Fitting a helical minibinder to a 2'-5' RNA ligase

How do you hold on to a protein surface made largely of loops? Our site, on a 2'-5' RNA ligase from Actinomycetes, mixes exposed hydrophobic side chains with backbone groups available for hydrogen bonding and a scattering of charges. A binder has to cover the greasy parts while accommodating the polar ones. All the structures and outcomes here are computed, and none comes from an experiment.

Here is the target: MTMDIGVAIPVPSPWGDELRHARLGFGDEQARAIPTHITLVPPFTMPRAARGEVADHLAAAAAATRPFTVELRGTATFRPVSPVVFTPLVRGIAECEQLERRVHAGPLAIELQFPYHPHVTVAHNVPDEALDRAMAELEGLRATFTVDHFTRYVSGPDGVWRPLDSWELGTGACRTL

And here is the starting binder, 76 residues long: MSKELKKLKDVKKHLLRMFKKYQDNEEVAKHIARFSLGLLKVRYKQLIKKYPGSITEKEFEEVKNELREIFEKGLQ

Here is the predicted structure of the unmutated complex.
Amino acid sequence: MTMDIGVAIPVPSPWGDELRHARLGFGDEQARAIPTHITLVPPFTMPRAARGEVADHLAAAAAATRPFTVELRGTATFRPVSPVVFTPLVRGIAECEQLERRVHAGPLAIELQFPYHPHVTVAHNVPDEALDRAMAELEGLRATFTVDHFTRYVSGPDGVWRPLDSWELGTGACRTL
Amino acid sequence: MSKELKKLKDVKKHLLRMFKKYQDNEEVAKHIARFSLGLLKVRYKQLIKKYPGSITEKEFEEVKNELREIFEKGLQ
Repeated sequence: MTMDIGVAIPVPSPWGDELRHARLGFGDEQARAIPTHITLVPPFTMPRAARGEVADHLAAAAAATRPFTVELRGTATFRPVSPVVFTPLVRGIAECEQLERRVHAGPLAIELQFPYHPHVTVAHNVPDEALDRAMAELEGLRATFTVDHFTRYVSGPDGVWRPLDSWELGTGACRTL
Repeated sequence: MSKELKKLKDVKKHLLRMFKKYQDNEEVAKHIARFSLGLLKVRYKQLIKKYPGSITEKEFEEVKNELREIFEKGLQ
């Protein structure tokens, strides 16, 4: 028995909802299945039997990391390598990198295709015209929020990513969702 | 030069544009520079997997080193 999981920082209201709606408006239907987030561990398949070991690992990573501020600003793209528009972090990069290093270790030390870079995707795998709209329409974006937890998501048979549990930064306290 | 090398050089130009957009923030610019060098390597590997021999290792290293030098100067 296996499960498909990912670990991410959820982007809080109101920006999480606003960016999700914008992403849908650019034609990116993935926004129906994936909440707005900053990735810590990208999707991968693990044995269900490892669920507890991974939870203990995530609790330790959370306990070792203090809450921190993130600021998202403007838009960027990695076309033509990847058909993506994202909003980069202009504050909180080092903190996200440190948290990612702690999380992306032990039972979660999976191979990454790209070096880690914290960001929030706002359009992916849509026509260039839609990517151009995303670049222009969100150029003025500025969102600032405190990161005080991260969440393990699980993908169901319908392809929808749902929160399973979360961990409070600073304490490592776990909340089942 | 091959079509594939031209594509790699176009990626370099785009990565440089991204770096310049954010170079007012040293932390962001350093991160973009680090990520960009990794992304250039990924693109190189994709191109030679699809078109073996289209870009030599020497040609790739020249593009990478040019980009690295520009990043280093921009971060001074």

The binder meets the target with its first two helices and the loop between them. We compare each variant with the template, the best design so far, which changes only when a variant beats it.

Variant K21F+E27D gives a predicted loss of affinity. In the binder's first helix, Lys21 hydrogen-bonds to the backbone of target Thr75 and forms a salt bridge with Glu139, and phenylalanine can do neither. In the second helix, the shorter Asp27 loses the packing that Glu27 has against target Ile93. Either replacement could be responsible.

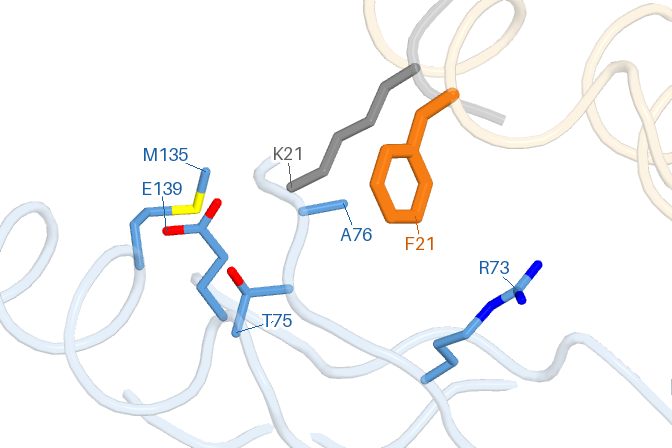
K21F near target Thr75 and Glu139, with the old side chain in gray, the new one in orange and target residues in blue. Throughout, dashed lines are the polar contacts of just the one model drawn; some don't hold up in repeat predictions, and the text doesn't count them.

Variant K21H comes out as affinity-lowering in the prediction. Histidine is shorter than lysine and mostly uncharged, and it keeps neither link to target Thr75 and Glu139. The binder's neighboring Tyr22 also loses its hydrogen bond to the backbone of target Arg73.

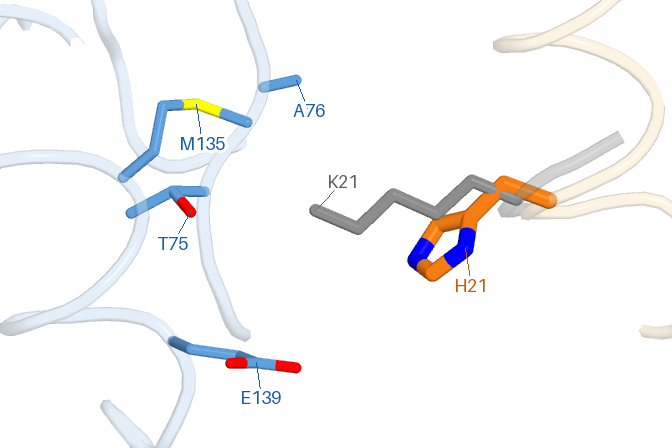
K21H beside target Thr75, Ala76 and Glu139.

The E27I+R43K variant is predicted to bind more weakly than the template. Isoleucine removes a negative charge near target Glu95, but only grazes Ile93. Further along the binder's second helix, Lys43 gives up the arginine's contact with target Val81. Binder Val28 and Leu39 each lose a contact too, so thinner packing may be the cause.

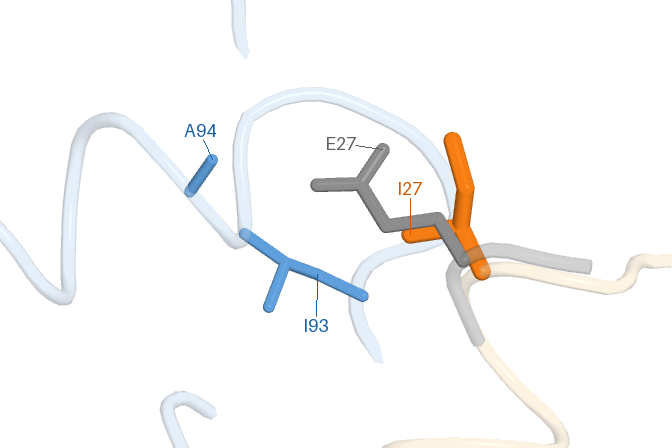
E27I with target Ile93 and Ala94.

If I had to sum up the prediction for R34M in a word, it'd be worse. Arg34, on the binder's second helix, forms a salt bridge with target Glu97. Neutral methionine finds no lasting partner, which suggests that the charge is what counts.

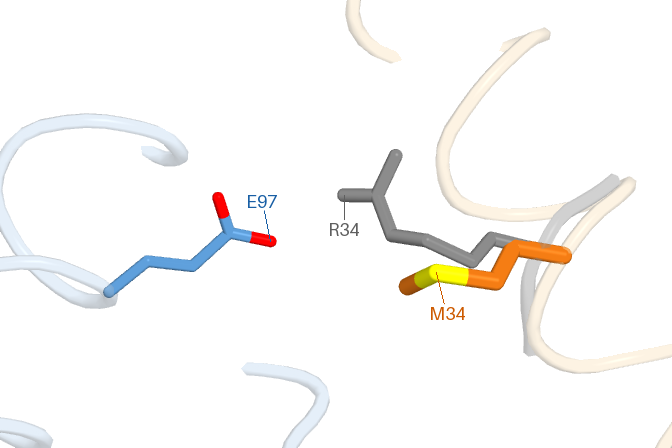
R34M and target Glu97.

The G38V change is modelled as neutral for binding. Valine, in the second helix, rests against target Pro115, which glycine hardly reaches, and binder Phe35 gains contact with target Phe114. But binder Val11 loses target Val81, so the effects may cancel. We keep glycine.

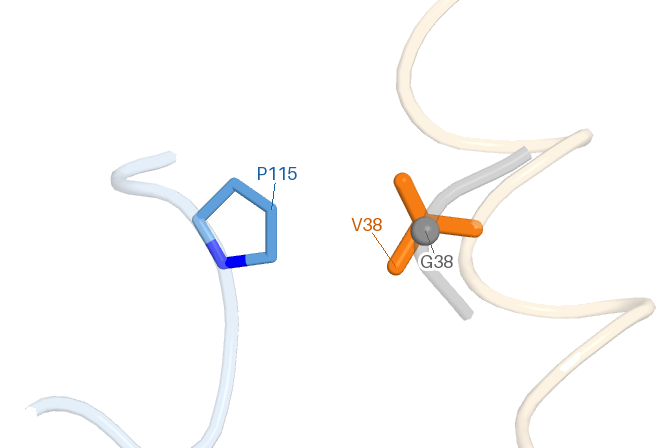
G38V next to target Pro115.

The E27R variant's predicted engagement with the target fades. Reversing the charge near target Glu95 looks attractive, yet arginine forms no salt bridge and only brushes Ile93. The glutamate's packing may matter more than its awkward charge.

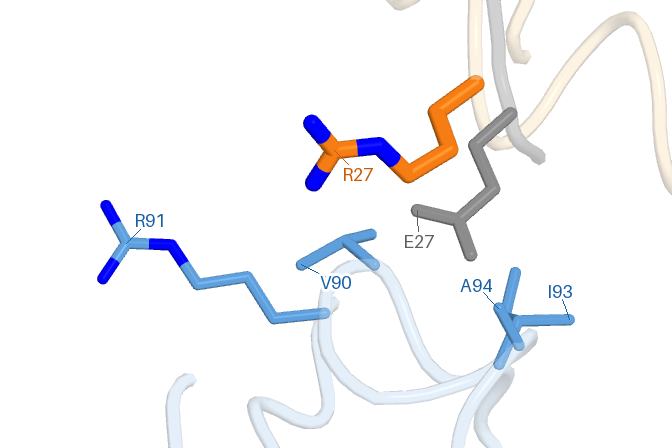
E27R near target Ile93 and Ala94.

Variant Y22F brings a predicted gain in affinity and becomes the template. In the binder's loop, Tyr22 hydrogen-bonds to the backbone of target Arg73 and Thr75 and lies against Pro88. Phenylalanine gives up those bonds, keeps Pro88 and adds Ala76. Perhaps the hydroxyl's bonds never repay the cost of taking it out of water.

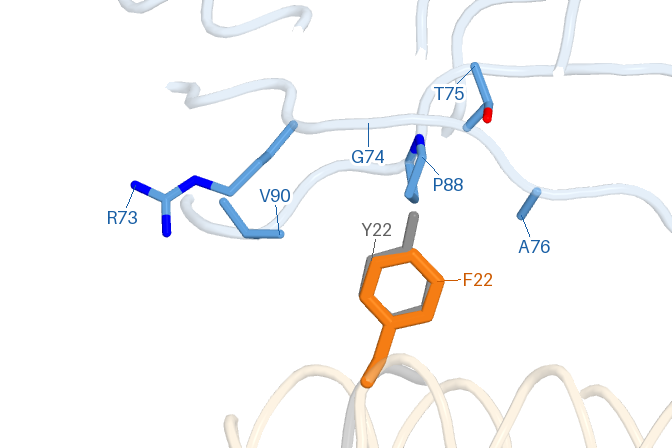
Y22F among target Arg73, Thr75, Ala76 and Pro88.

Variant I32N+R43Y is computed to be affinity-enhancing, and we carry both replacements forward. Both lie in the second helix. Asn32 just reaches target His117, where isoleucine has no stable contact, and Tyr43 settles against target Val81, which arginine now only skims. A ring suits that nonpolar patch, but a few contacts elsewhere disappear, and we cannot divide the credit.

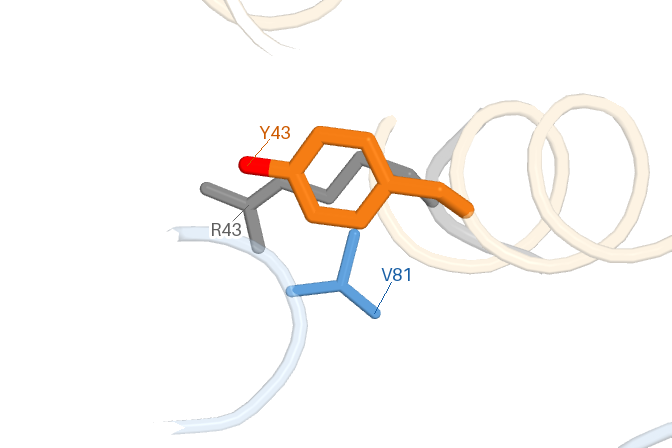
R43Y with target Val81.

The L39Y variant is predicted to bind about as well as the template. At this second-helix position, tyrosine contacts target Val81 and Phe114 just as leucine does. The ring finds no new partner, and leucine stays.

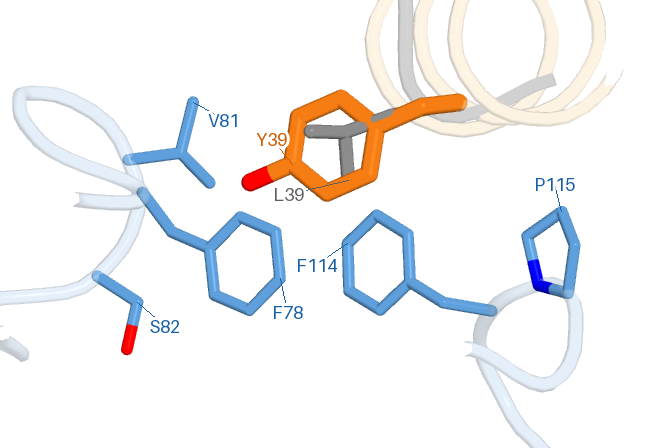
L39Y among target Phe78, Val81 and Phe114.

For V28Y+H31N, the one-word forecast is worse. Early in the second helix, Tyr28 keeps target Ile93 but trades Val90 for Pro88. Asn31 retains the histidine's contact with target Ile93 and its hydrogen bond to Glu97, but loses His117. New contacts elsewhere apparently fail to compensate, and we cannot say which replacement costs more.

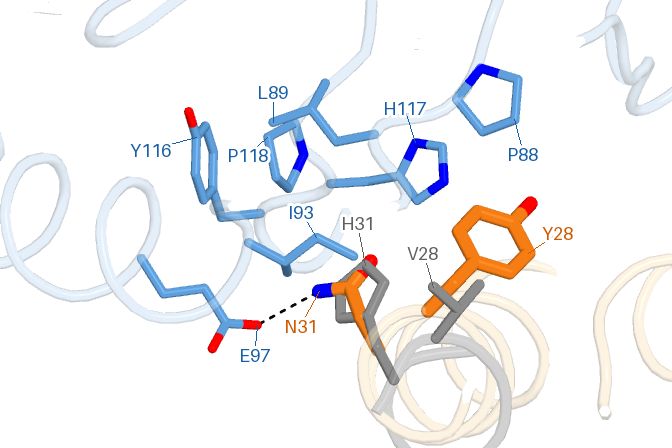
V28Y+H31N with target Pro88, Ile93, Glu97 and His117.

The K21R change hurts predicted binding. Arginine keeps the positive charge and the hydrogen bond to the backbone of target Thr75, yet the salt bridge with Glu139 goes, as does binder Met18's contact with target Ala76. Geometry seems to matter here as well as charge.

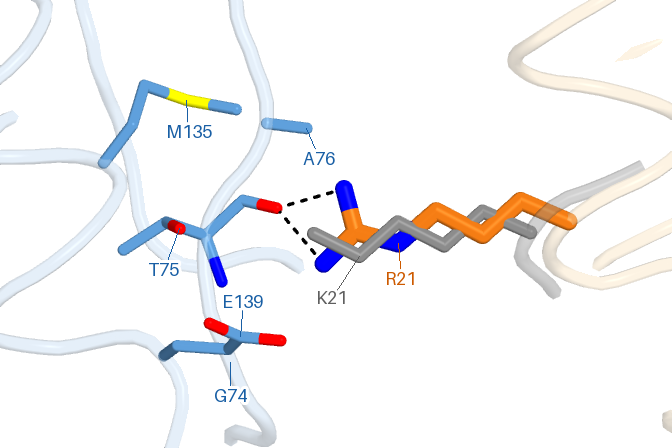
K21R near target Thr75 and Glu139.

The V11E variant's engagement with the target is expected to fade sharply. Val11, in the binder's first helix, sits against target Pro80 and Val81. Glutamate makes only glancing contact with those two and Arg79. Bringing a carboxylate up to a nonpolar patch, with no salt bridge in return, is probably costly.

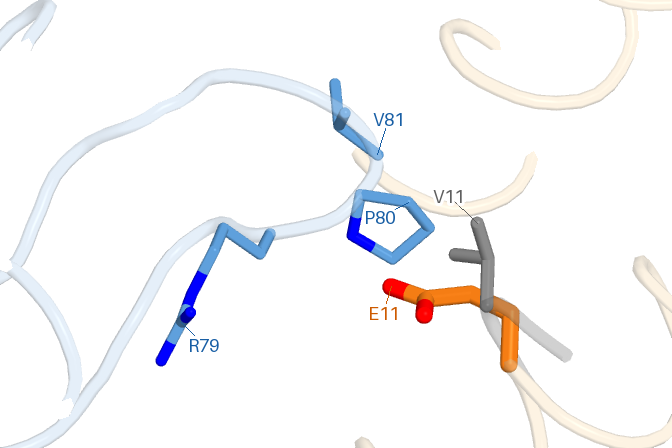
V11E facing target Arg79, Pro80 and Val81.

Variant V11F yields a predicted affinity gain, and it is our new template. Phenylalanine meets the same target residues as valine, Pro80 and Val81, presumably with more hydrophobic surface. Further away, binder Phe22 picks up target Arg73 and Ala76, and the backbone of binder Lys21 hydrogen-bonds to Arg73, which may also contribute.

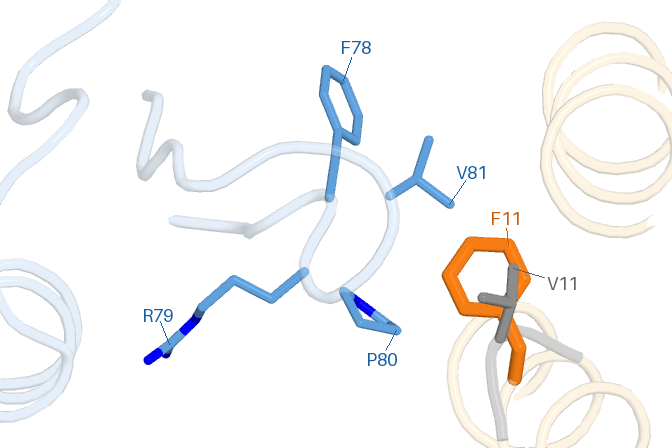
V11F against target Pro80 and Val81.

Variant V42S is affinity-lowering in the model. At this second-helix position, both side chains touch target Phe114. My inference is that a small, polar serine covers an aromatic ring less well than valine does.

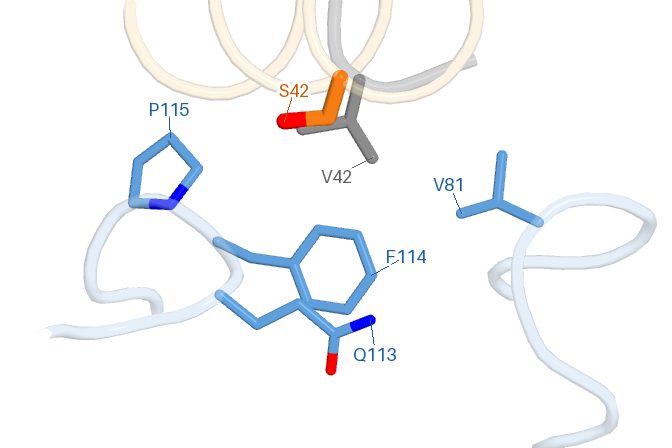
V42S beside target Phe114.

The N32H variant is predicted to be a far weaker binder than the template. Histidine loses the asparagine's light touch on target His117. Binder Met18 also loses target Ala76, while binder Lys21 and Phe22 let go of target Arg73. The ring may disturb how the helices sit, but the local contacts don't explain so large a drop.

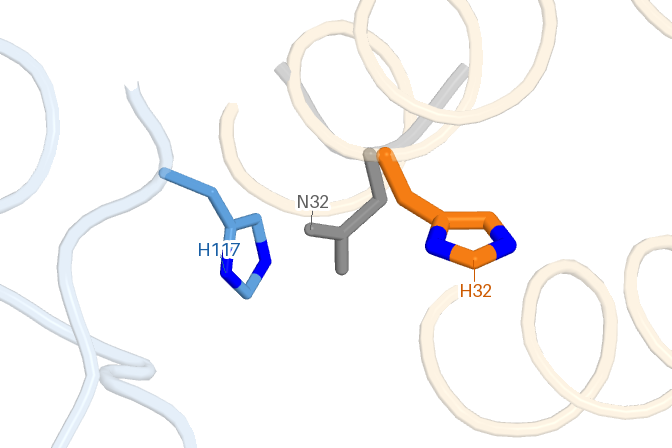
N32H and target His117.

My summary of the prediction for L39W is much worse. Tryptophan touches target Phe78, Val81 and Phe114, as leucine does in this template. Yet the binder's Lys21 and Phe22 lose target Arg73, and Phe22 exchanges target Ala76 for Val90. Since tyrosine is tolerated here, the larger double ring may be enough to shift the binder.

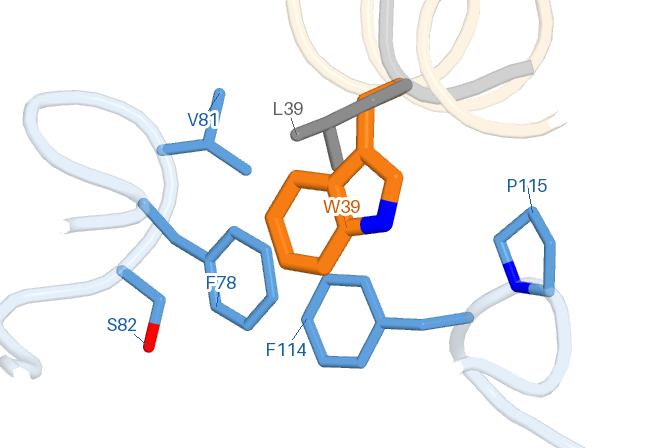
L39W among target Phe78, Val81 and Phe114.

The K21M change is computed to hurt binding. Methionine resembles lysine in shape but lacks its ammonium group, and the links to target Arg73, Thr75 and Glu139 all vanish. Binder Met18 and Phe22 lose contacts as well. Every replacement tried for Lys21 forfeits the Glu139 salt bridge, making that the likeliest common cause.

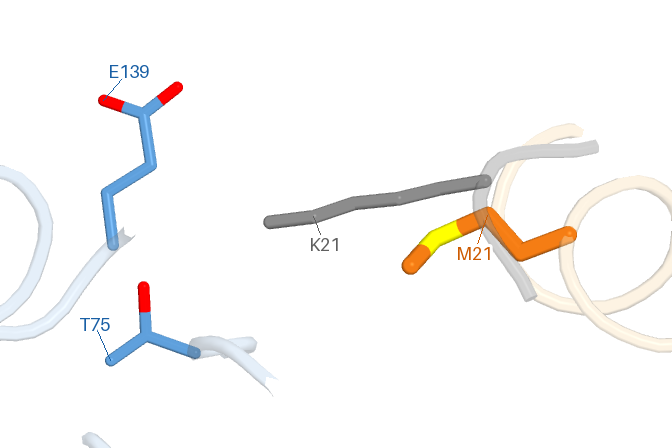
K21M with target Thr75 and Glu139.

The best design overall is therefore V11F+Y22F+I32N+R43Y. It is predicted to bind far better than the start, with a confidently modelled interface.

Here is its sequence: MSKELKKLKDFKKHLLRMFKKFQDNEEVAKHNARFSLGLLKVYYKQLIKKYPGSITEKEFEEVKNELREIFEKGLQ

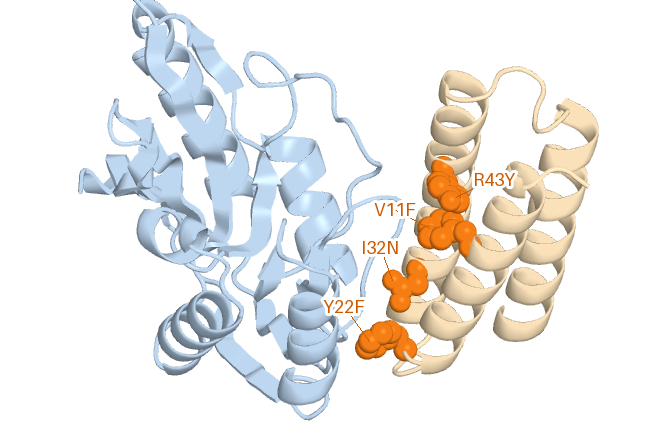
The whole final complex, with the target in pale blue, the binder in pale orange and the side chains that differ from the start as orange spheres.

So what does this target want? The predictions favor hydrophobic cover for its loops. That means binder Phe11 over target Pro80 and Val81, with Tyr43 alongside, and binder Phe22 against target Arg73, Ala76 and Pro88. Binder Leu39 and Val42 cover target Phe114, and position 39 also accepts tyrosine. Binder Met18, Val28, His31 and Phe35 extend the packing, though none is tested alone.

They also favor particular polar partners: binder Lys21 for target Glu139 and the Thr75 backbone, and binder Arg34 for target Glu97. Glutamate remains the choice at binder position 27 despite the nearby like charge, and asparagine at 32, though it arrives together with Tyr43. Above all, they argue against glutamate at binder position 11, histidine at 32 and tryptophan at 39, and after those, against serine at 42 or any replacement that gives up the salt bridges at 21 and 34.